Client: Which surface of the target does this antibody Fv cover? The target is a putative bacterial pterin-4-alpha-carbinolamine dehydratase.

Its sequence: MPETLNPQQFNDLDNWDVDEKGQKISRSFKFKDFKEAWAFMSKCADYAEKMDHHPEWSNVYNKVEVTLTTHDAGGLTQKDLHLAQAMNSFSG

The starting design: VH: EVQLVESGGGLVQPGGSLRLSCAASGFSVSEYAIHWVRQAPGKGLEWVASILDDVGVTYYADSVKGRFTISADTSKNTAYLQMNSLRAEDTAVYYCARPKTLTILGGGLAYWGQGTLVTVSS VL: DIQMTQSPSSLSASVGDRVTITCRASQSIGNHLAWYQQKPGKAPKLLIYSASTLQSGVPSRFSGSRSGTDFTLTISSLQPEDFATYYCQQSTIFGLTFGEGTKVEIK

Computed backbone of the complex, before any changes:
């Protein structure tokens, strides 16, 4: 089981919010249209499966809301940081 | 103090195998990405492979895919590069390197070993 | 794959000159670009990361900048110890790519 990370270890992660308890990170993504939002989600889903680490997320038209946490660890781990980095890379 | 020390280089015939080691100190090999970067004589730097052990991902350059395997052993705090089916063009100094931060996409490779020479020759 | 086109391949300059080295990425890489200095027989040394952030212990005459997919390393006043080969390097979640290098020779 990966070790939990503190909020400061996410300081270099662009555009994600760490919750007050330091247990979750979240970001909203907005795209041109549904097609681009779905393409983003498809890339993210493939990568999440490769990592065996999956987001809590929702999609409405061109918007994707994402929350990351490691339930088994009771907080944030390097899996959350890495998947967040991958999602940032896929969005832009 | 963060340190990386490569070992295992040497002379090997084409088609042969060799395992390189990257012994780490001052951090756990599972926490940070470990990269292998090589440099052929008189040539530039070429990325070879990467591992982020805590996340469970590995990556390979197309030139080595299927022939090289990167791994880590946390109990020995060492990363490895298993090189099979070696070719003359694999002749290079092999460096292991670690980024400055946990962020794989940024931070640059702040820590490098001294390198170990692999020569593939008949 | 992302290609990094680095230019020039070599240059000669005098002590005190302003030196500019460029890298162009074949597609967007955000700010995920680093610059390295390498002297013969030595491992590369990180100079700049995240396109423009100076690594600790690196002299302030080194700077990095970005315009779109074009990245620039500038040495504001070249010193004798700056004779070296310089490399840019991008990172993605799929791997790393180095530019071909720029050899800087001091007259």
């Amino acid at each position: 089981m990966p070790e939990t990370l503190n909020p400061q270890q996410f300081n270099d992660l662009d555009n994600w919010d760490v919750d007050e308890k330091g247990q979750k990170i979240s970001r909203s993504f907005k795209f041109k249209d549904f097609k681009e939002a779905w393409a983003f989600m498809s890339k993210c889903a493939d990568y999440a499966e490769k990592m065996d680490h999956h987001p809590e997320w929702s999609n409405v038209y061109n918007k994707v809301e994402v929350t990351l946490t490691t339930h088994d660890a009771g907080g944030l781990t390097q899996k959350d940081l890495h998947l967040a980095q991958a999602m940032n890379s896929f969005s832009g | 103090e963060v340190q990386l020390v490569e070992s295992g280089g040497g002379l090997v015939q084409p088609g042969g195998s060799l395992r390189l080691s990257c012994a780490a100190s001052g951090f756990s090999v599972s926490e940070y990405a470990i990269h292998w970067v090589r440099q052929a004589p008189g040539k530039g730097l070429e990325w070879v492979a990467s591992i982020l052990d805590d996340v469970g991902v590995t990556y390979y350059a197309d030139s080595v895919k299927g022939r090289f395997t990167i791994s880590a052993d946390t109990s020995k705090n060492t990363a490895y590069l298993q090189m099979n089916s070696l070719r003359a063009e694999d002749t290079a100094v092999y460096y292991c390197a670690r980024p400055k931060t946990l962020t794989i996409l940024g931070g640059g490779l702040a820590y490098w070993g001294q390198g170990t020479l692999v020569t593939v020759s008949s | 794959d992302i290609q990094m086109t680095q230019s020039p391949s070599s240059l000669s300059a005098s002590v005190g000159d302003r030196v500019t080295i460029t890298c162009r990425a074949s597609q967007s890489i955000g700010n995920h670009l680093a610059w390295y200095q390498q002297k013969p027989g030595k491992a590369p040394k990180l100079l700049i990361y995240s396109a423009s952030t100076l690594q600790s212990g690196v002299p302030s005459r080194f700077s990095g900048s970005r315009s779109g997919t074009d990245f620039t390393l500038t040495i504001s006043s070249l010193q004798p110890e700056d004779f070296a080969t310089y490399y840019c390097q991008q990172s993605t979640i799929f791997g790393l790519t180095f530019g071909e290098g720029t050899k800087v020779e001091i007259k």

Consultant: A mostly helical patch, taking in Y47, M51, the stretch from Q78 to F90, and residues near the N-terminus. Those are target residues; binder residues carry H: or L: for the heavy or light chain, numbered sequentially along each. Every structure and every effect on binding here is a computational prediction, not a measurement.

Client: Does H:E31T + H:L52P make this a weaker binder?

Consultant: Yes, far weaker in the prediction. Originally, H:E31 in CDR-H1 hydrogen-bonds through its backbone to Q78, and H:L52 in CDR-H2 rests against Q78 and H82. The variant cannot be placed reliably. Proline may distort CDR-H2, but either mutation could be responsible. The starting design remains the running best.

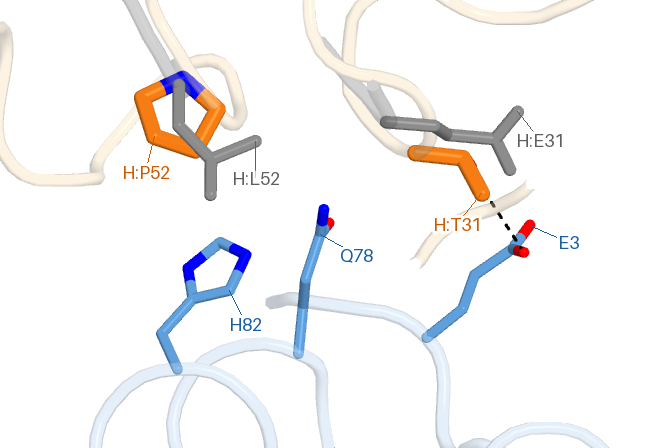
H:E31T + H:L52P near E3, Q78 and H82, with old side chains gray, new ones orange and target residues blue. In every panel, a dashed line is a polar contact in that particular model; the text goes by what most predictions agree on, which may be fewer bonds.

Client: Does L:F94Y push affinity up or down?

Consultant: Neither direction, as modelled. This CDR-L3 ring keeps F90 and adds Y47, while heavy-chain contacts are both gained and lost. The extra hydroxyl seems tolerated, but the variant is not kept.

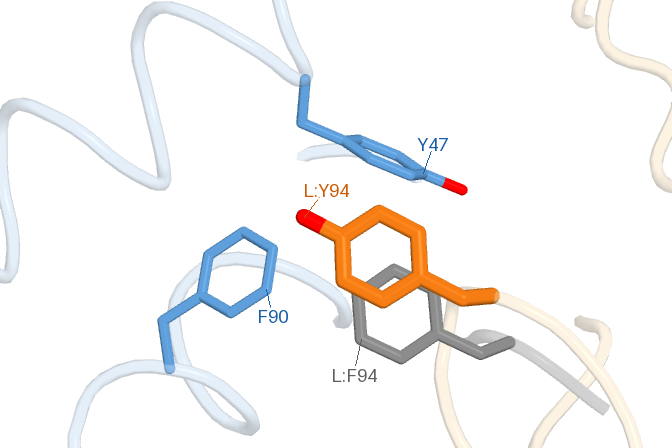
L:F94Y beside target Y47 and F90.

Client: Estimate whether H:T103Y improves, impairs or maintains binding.

Consultant: It is predicted to improve it greatly. In CDR-H3, threonine touches and hydrogen-bonds to Q85 alone. Tyrosine gives up that bond but lies against D12, L13, L81 and Q85, and hydrogen-bonds to the backbone of Q9 and L13. It plausibly bridges the helix and the N-terminal segment, burying its ring and anchoring its hydroxyl. This becomes the running best.

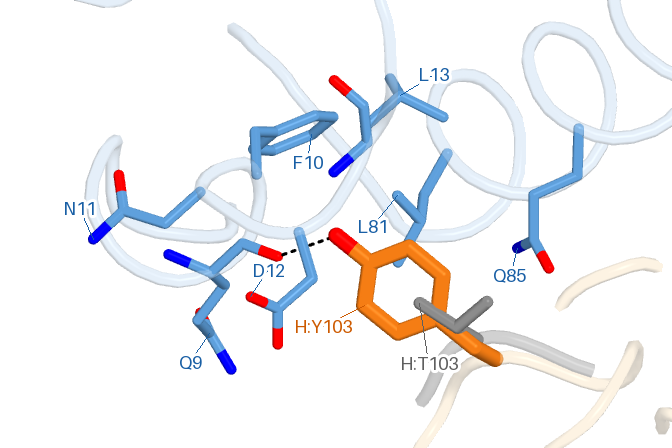
H:T103Y among target Q9, D12, L13, L81 and Q85.

Client: How would you categorise H:L52I + H:L102P?

Consultant: As strongly affinity-reducing, by prediction. The leucines sit against H82 and L5 respectively, whereas H:I52 only grazes H82 and H:P102 only grazes Q78. The backbone bond from H:I104 to Q85 also goes, so proline may be reshaping CDR-H3, though its effect is not isolated.

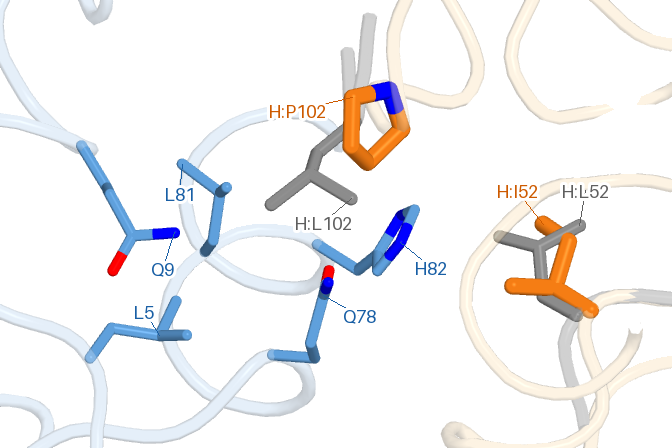
H:L52I + H:L102P with target L5, Q78, L81 and H82.

Client: Does H:Y103W + L:I93T tend to improve or spoil binding?

Consultant: It is expected to spoil it badly. No dependable binding arrangement emerges. Tryptophan lacks the hydroxyl of H:Y103, and threonine puts a polar group where L:I93 nestles against Y47, H82, A86 and F90. Either could be costly.

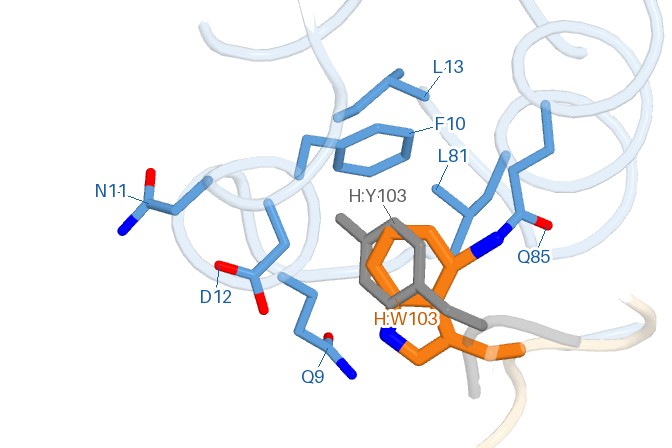
H:Y103W with target Q9, D12, L13, L81 and Q85.

Client: Will H:D54F + H:Y59L let the binder engage more strongly?

Consultant: No, about as strongly in the model. In CDR-H2, position H:54 trades P2 for Q78 and H82. Meanwhile H:L59 loses tyrosine's hydrogen bonds to Y47 and H82 and scarcely reaches K50. Gains and losses may cancel, and neither mutation is kept.

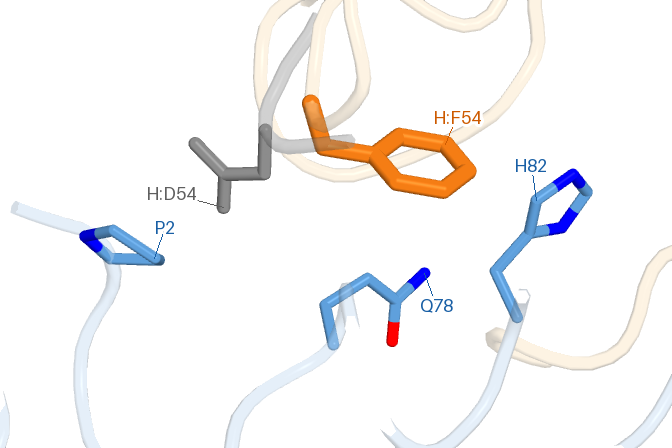
H:D54F with target P2, Q78 and H82.

Client: Might H:V55L + H:I104Y make it a weaker binder?

Consultant: Yes, a much weaker one is predicted. H:V55 fits against M51, Q78 and H82, while leucine meets K79 and H82. H:Y104 touches L81, giving up isoleucine's H82 contact and backbone bond to Q85. One or both larger side chains may fit poorly against this helix.

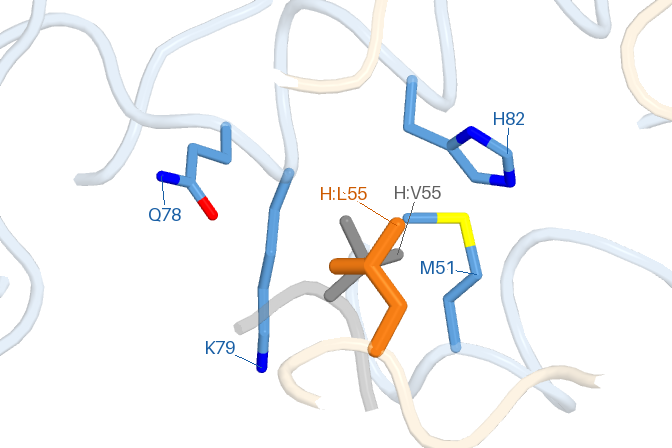
H:V55L with target M51, Q78, K79 and H82.

Client: I'd welcome your opinion on which way H:Y103H moves affinity.

Consultant: Down, by prediction. Histidine keeps the packing against D12, L13, L81 and Q85 and the bond to Q9, but loses the bond to the L13 backbone. The shorter side chain probably cannot reach both anchors.

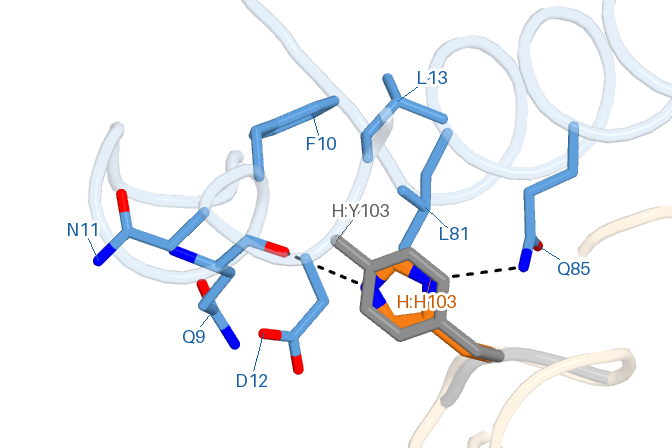
H:Y103H amid target Q9, D12, L13, L81 and Q85.

Client: Would L:I93W improve, impair or maintain binding?

Consultant: It is predicted to impair it severely. Isoleucine sits among Y47, H82, A86 and F90, and with tryptophan the binder has no convincing placement. That space is probably too tight for an indole, however hydrophobic.

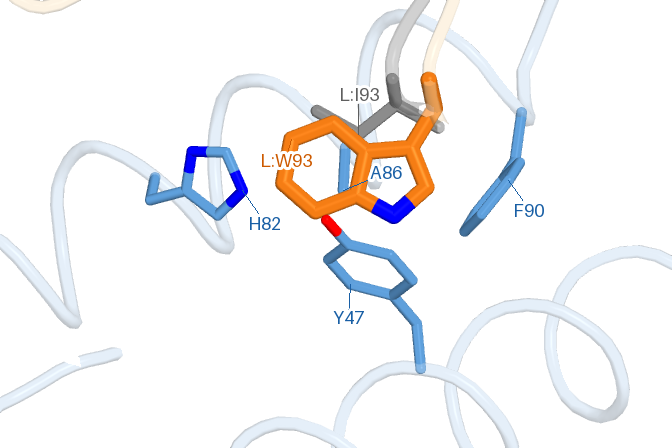
L:I93W, laid onto the earlier design's pose, with target Y47, H82, A86 and F90.

Client: Is H:Y103H + L:F94W affinity-enhancing, reducing or neutral?

Consultant: Affinity-reducing, as computed. Histidine again misses the L13 backbone bond, and here Q85 too, while L:W94 keeps F90 but loses Y47. Histidine alone is already a setback, so tryptophan need not be to blame.

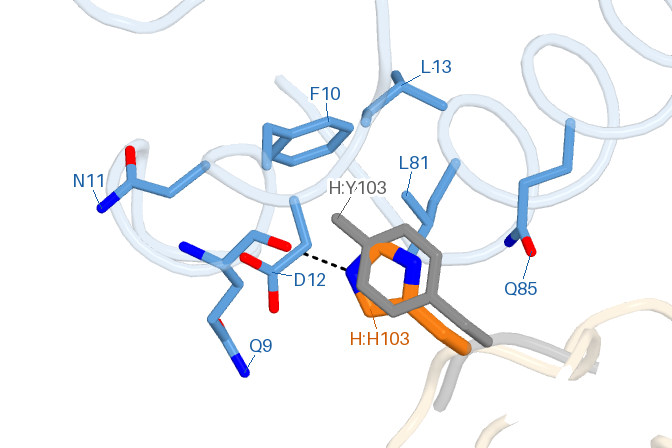
H:Y103H beside target Q9, D12, L13, L81 and Q85.

Client: Could you tell me whether H:Y59N + L:F94Y improves or spoils binding?

Consultant: It improves predicted binding. H:Y59 hydrogen-bonds to Y47 and H82 and leans on Y47 and K50; the smaller asparagine instead hydrogen-bonds to K50, a suitable partner for an amide. L:Y94 retains Y47 and F90. The neutral result for L:F94Y alone points toward asparagine or the pairing, though it comes from a different background. Both mutations enter the running best.

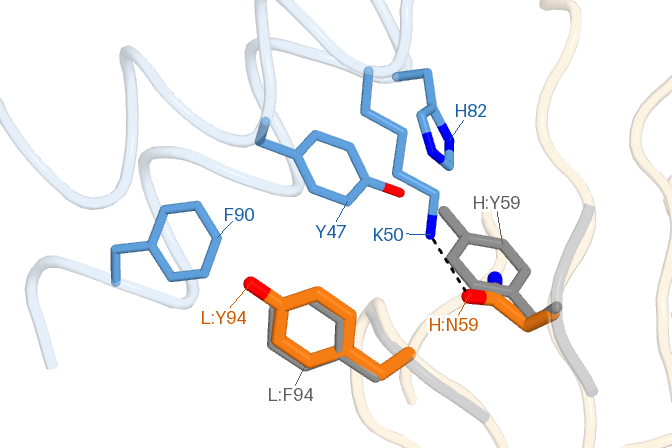
H:Y59N + L:F94Y with target Y47, K50, H82 and F90.

Client: Will H:D54S + H:L102P strengthen engagement?

Consultant: No, modelled engagement is far weaker. Serine swaps the P2 contact for a hydrogen bond to Q78, but proline abandons leucine's hold on L5 and L81, and neighbouring H:Y103 loses its L13 bond. Both variants with H:L102P fare badly, which casts suspicion on proline without isolating it.

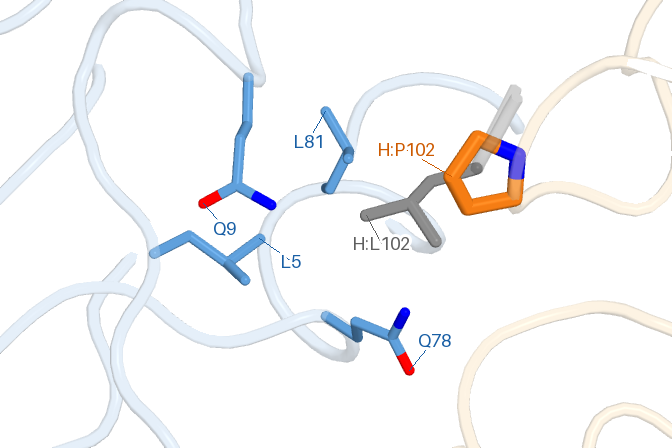
H:L102P with target L5, Q9, Q78 and L81.

Client: I wonder whether H:Y103L weakens the binder.

Consultant: Yes, it is predicted to be weaker. In the running best, tyrosine bonds to the backbone of Q9, D12 and L13. Leucine still touches D12, L81 and Q85, but its side chain cannot hydrogen-bond. Hydrophobic bulk apparently does only part of the job.

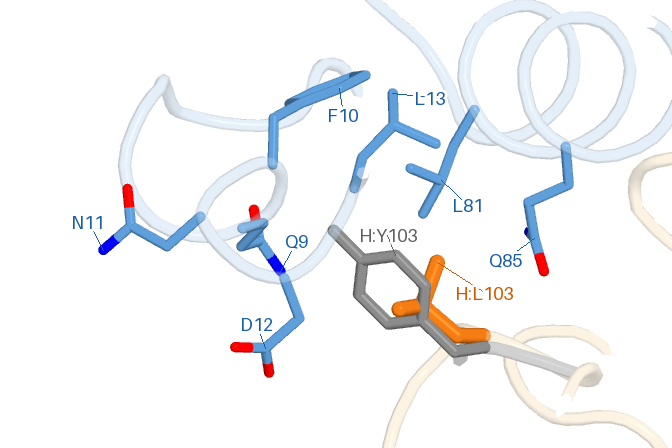
H:Y103L among target Q9, D12, L13, L81 and Q85.

Client: Does H:S30G + H:Y103Q send affinity up or down?

Consultant: Down, in the model. Position H:30 only brushes Q78 either way. Glutamine keeps D12 and Q85 but loses L13, L81 and the backbone bonds. That looks the likelier cause, as a flexible amide is a poor stand-in for a rigid ring, though glycine could contribute.

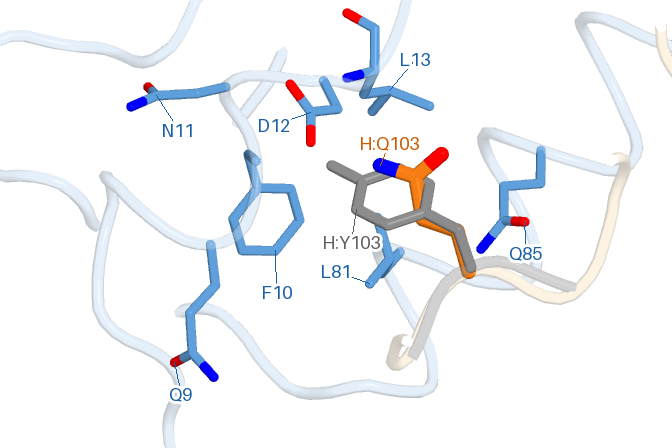
H:Y103Q with target Q9, D12, L13, L81 and Q85.

Client: What is your estimate for H:Y103T?

Consultant: It likely impairs binding, and the predicted loss is large. Threonine reaches only L81 and Q85, letting go of the N-terminal segment. A new backbone bond from H:L102 to Q78 does not compensate. This reversal supports the idea of tyrosine as a bridge.

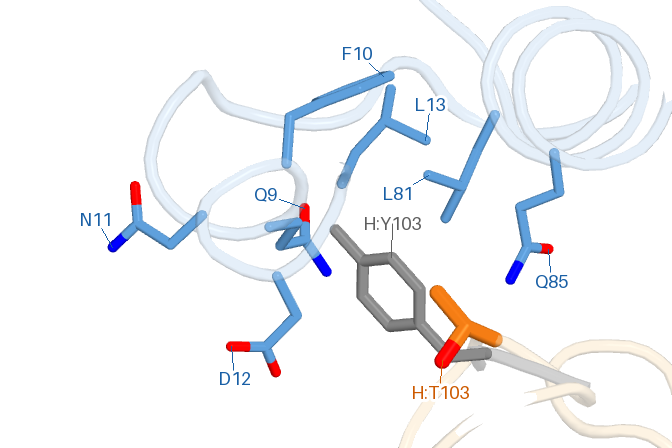
H:Y103T near target Q9, D12, L13, L81 and Q85.

Client: Categorise H:E31Q + L:Y94W for me.

Consultant: Affinity-neutral, by prediction. Glutamine preserves the Q78 bond, which uses the binder's backbone. Tryptophan keeps Y47 and F90 and adds K50, but H:N59 loses its bond to K50, perhaps an even trade. The running best is unchanged.

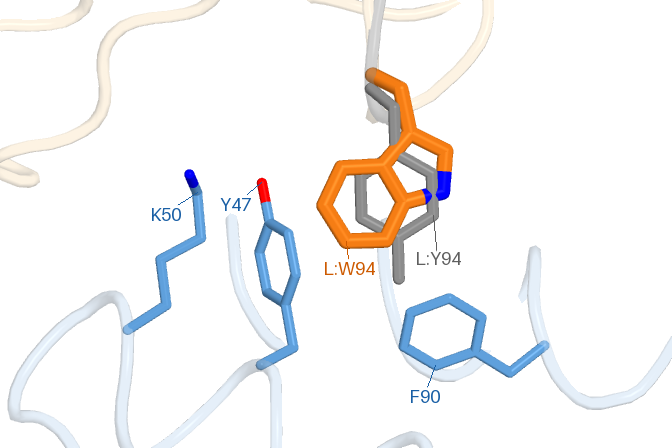
L:Y94W with target Y47, K50 and F90.

Client: Does H:E31L + H:G107I tend to help or spoil binding?

Consultant: It tends to help, as modelled. H:L31 keeps the backbone bond to Q78 and adds packing against it. Elsewhere, H:L102 gains a backbone bond to Q78 and H:L105 meets Q85. Position H:107 has no consistent target contact before or after, though isoleucine might steady CDR-H3. The credit cannot be divided, and both join the running best.

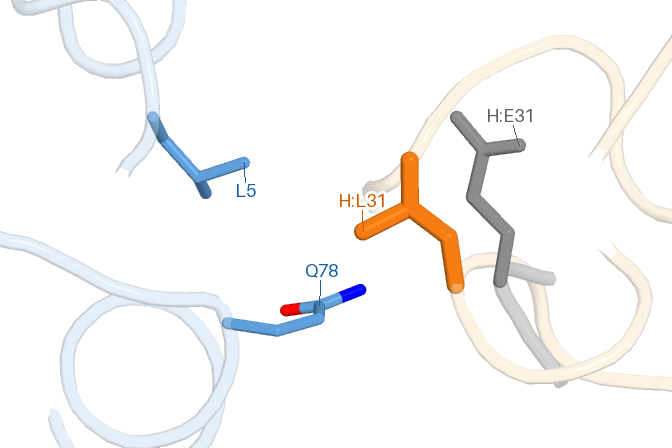
H:E31L beside target L5 and Q78.

Client: Will L:I93V + L:Y94F engage the target more strongly?

Consultant: No, about as strongly, the prediction says. Valine keeps Y47, H82, A86 and F90, loses Q85 and adds a backbone bond to Y47. Phenylalanine covers Y47 and F90 as tyrosine does. These conservative mutations seem tolerated, but are not carried forward.

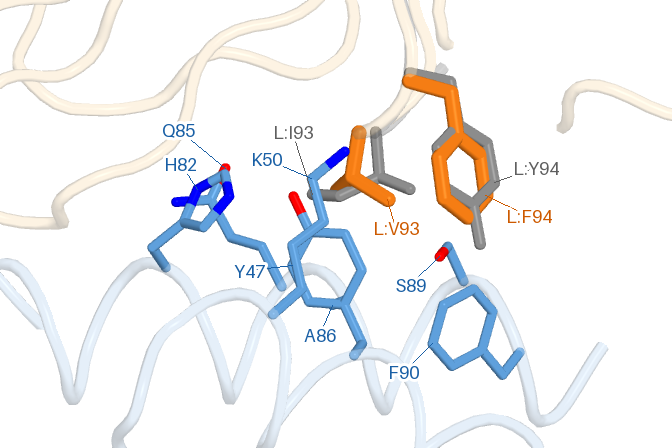
L:I93V + L:Y94F with target Y47, H82, Q85, A86 and F90.

Client: Which design is best overall?

Consultant: The one carrying H:E31L + H:Y59N + H:T103Y + H:G107I + L:F94Y. It is predicted to bind far better than the start, with a confidently modelled interface.

Its sequence: VH: EVQLVESGGGLVQPGGSLRLSCAASGFSVSLYAIHWVRQAPGKGLEWVASILDDVGVTNYADSVKGRFTISADTSKNTAYLQMNSLRAEDTAVYYCARPKTLYILGIGLAYWGQGTLVTVSS VL: DIQMTQSPSSLSASVGDRVTITCRASQSIGNHLAWYQQKPGKAPKLLIYSASTLQSGVPSRFSGSRSGTDFTLTISSLQPEDFATYYCQQSTIYGLTFGEGTKVEIK

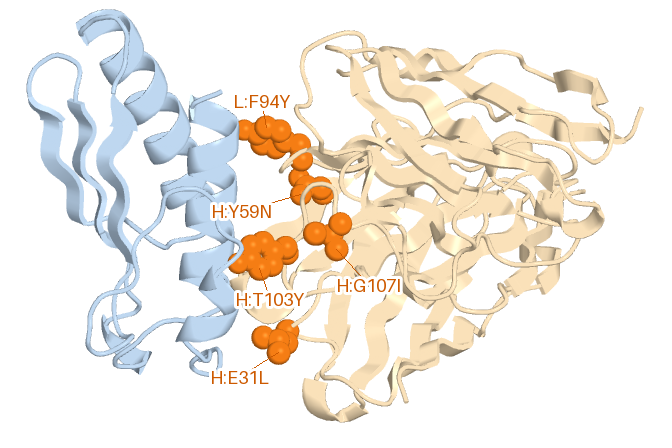
The whole final complex, with the target pale blue, the binder pale orange and side chains that differ from the start as orange spheres.

Client: So what does this target want from a binder?

Consultant: Above all, the predictions favor tyrosine at H:103, with its ring against L81 and Q85 and its hydroxyl reaching the backbone of Q9, D12 and L13. Histidine and leucine fall short there, and threonine far short.

Around it, they favor moderately sized aliphatic side chains: H:L52, H:V55 and H:I104 around H82, H:L102 against L5 and L81, and isoleucine or valine at L:93 near A86 and F90. L:94 suits an aromatic ring over Y47 and F90, with little evident preference among those tried. H:N59 bonding to K50 and H:L31 against Q78 are also favored, each alongside its partner mutation.

They argue against tryptophan at L:93 and, less certainly because the mutations come in pairs, against proline at H:52 or H:102 and extra bulk at H:55 or H:104.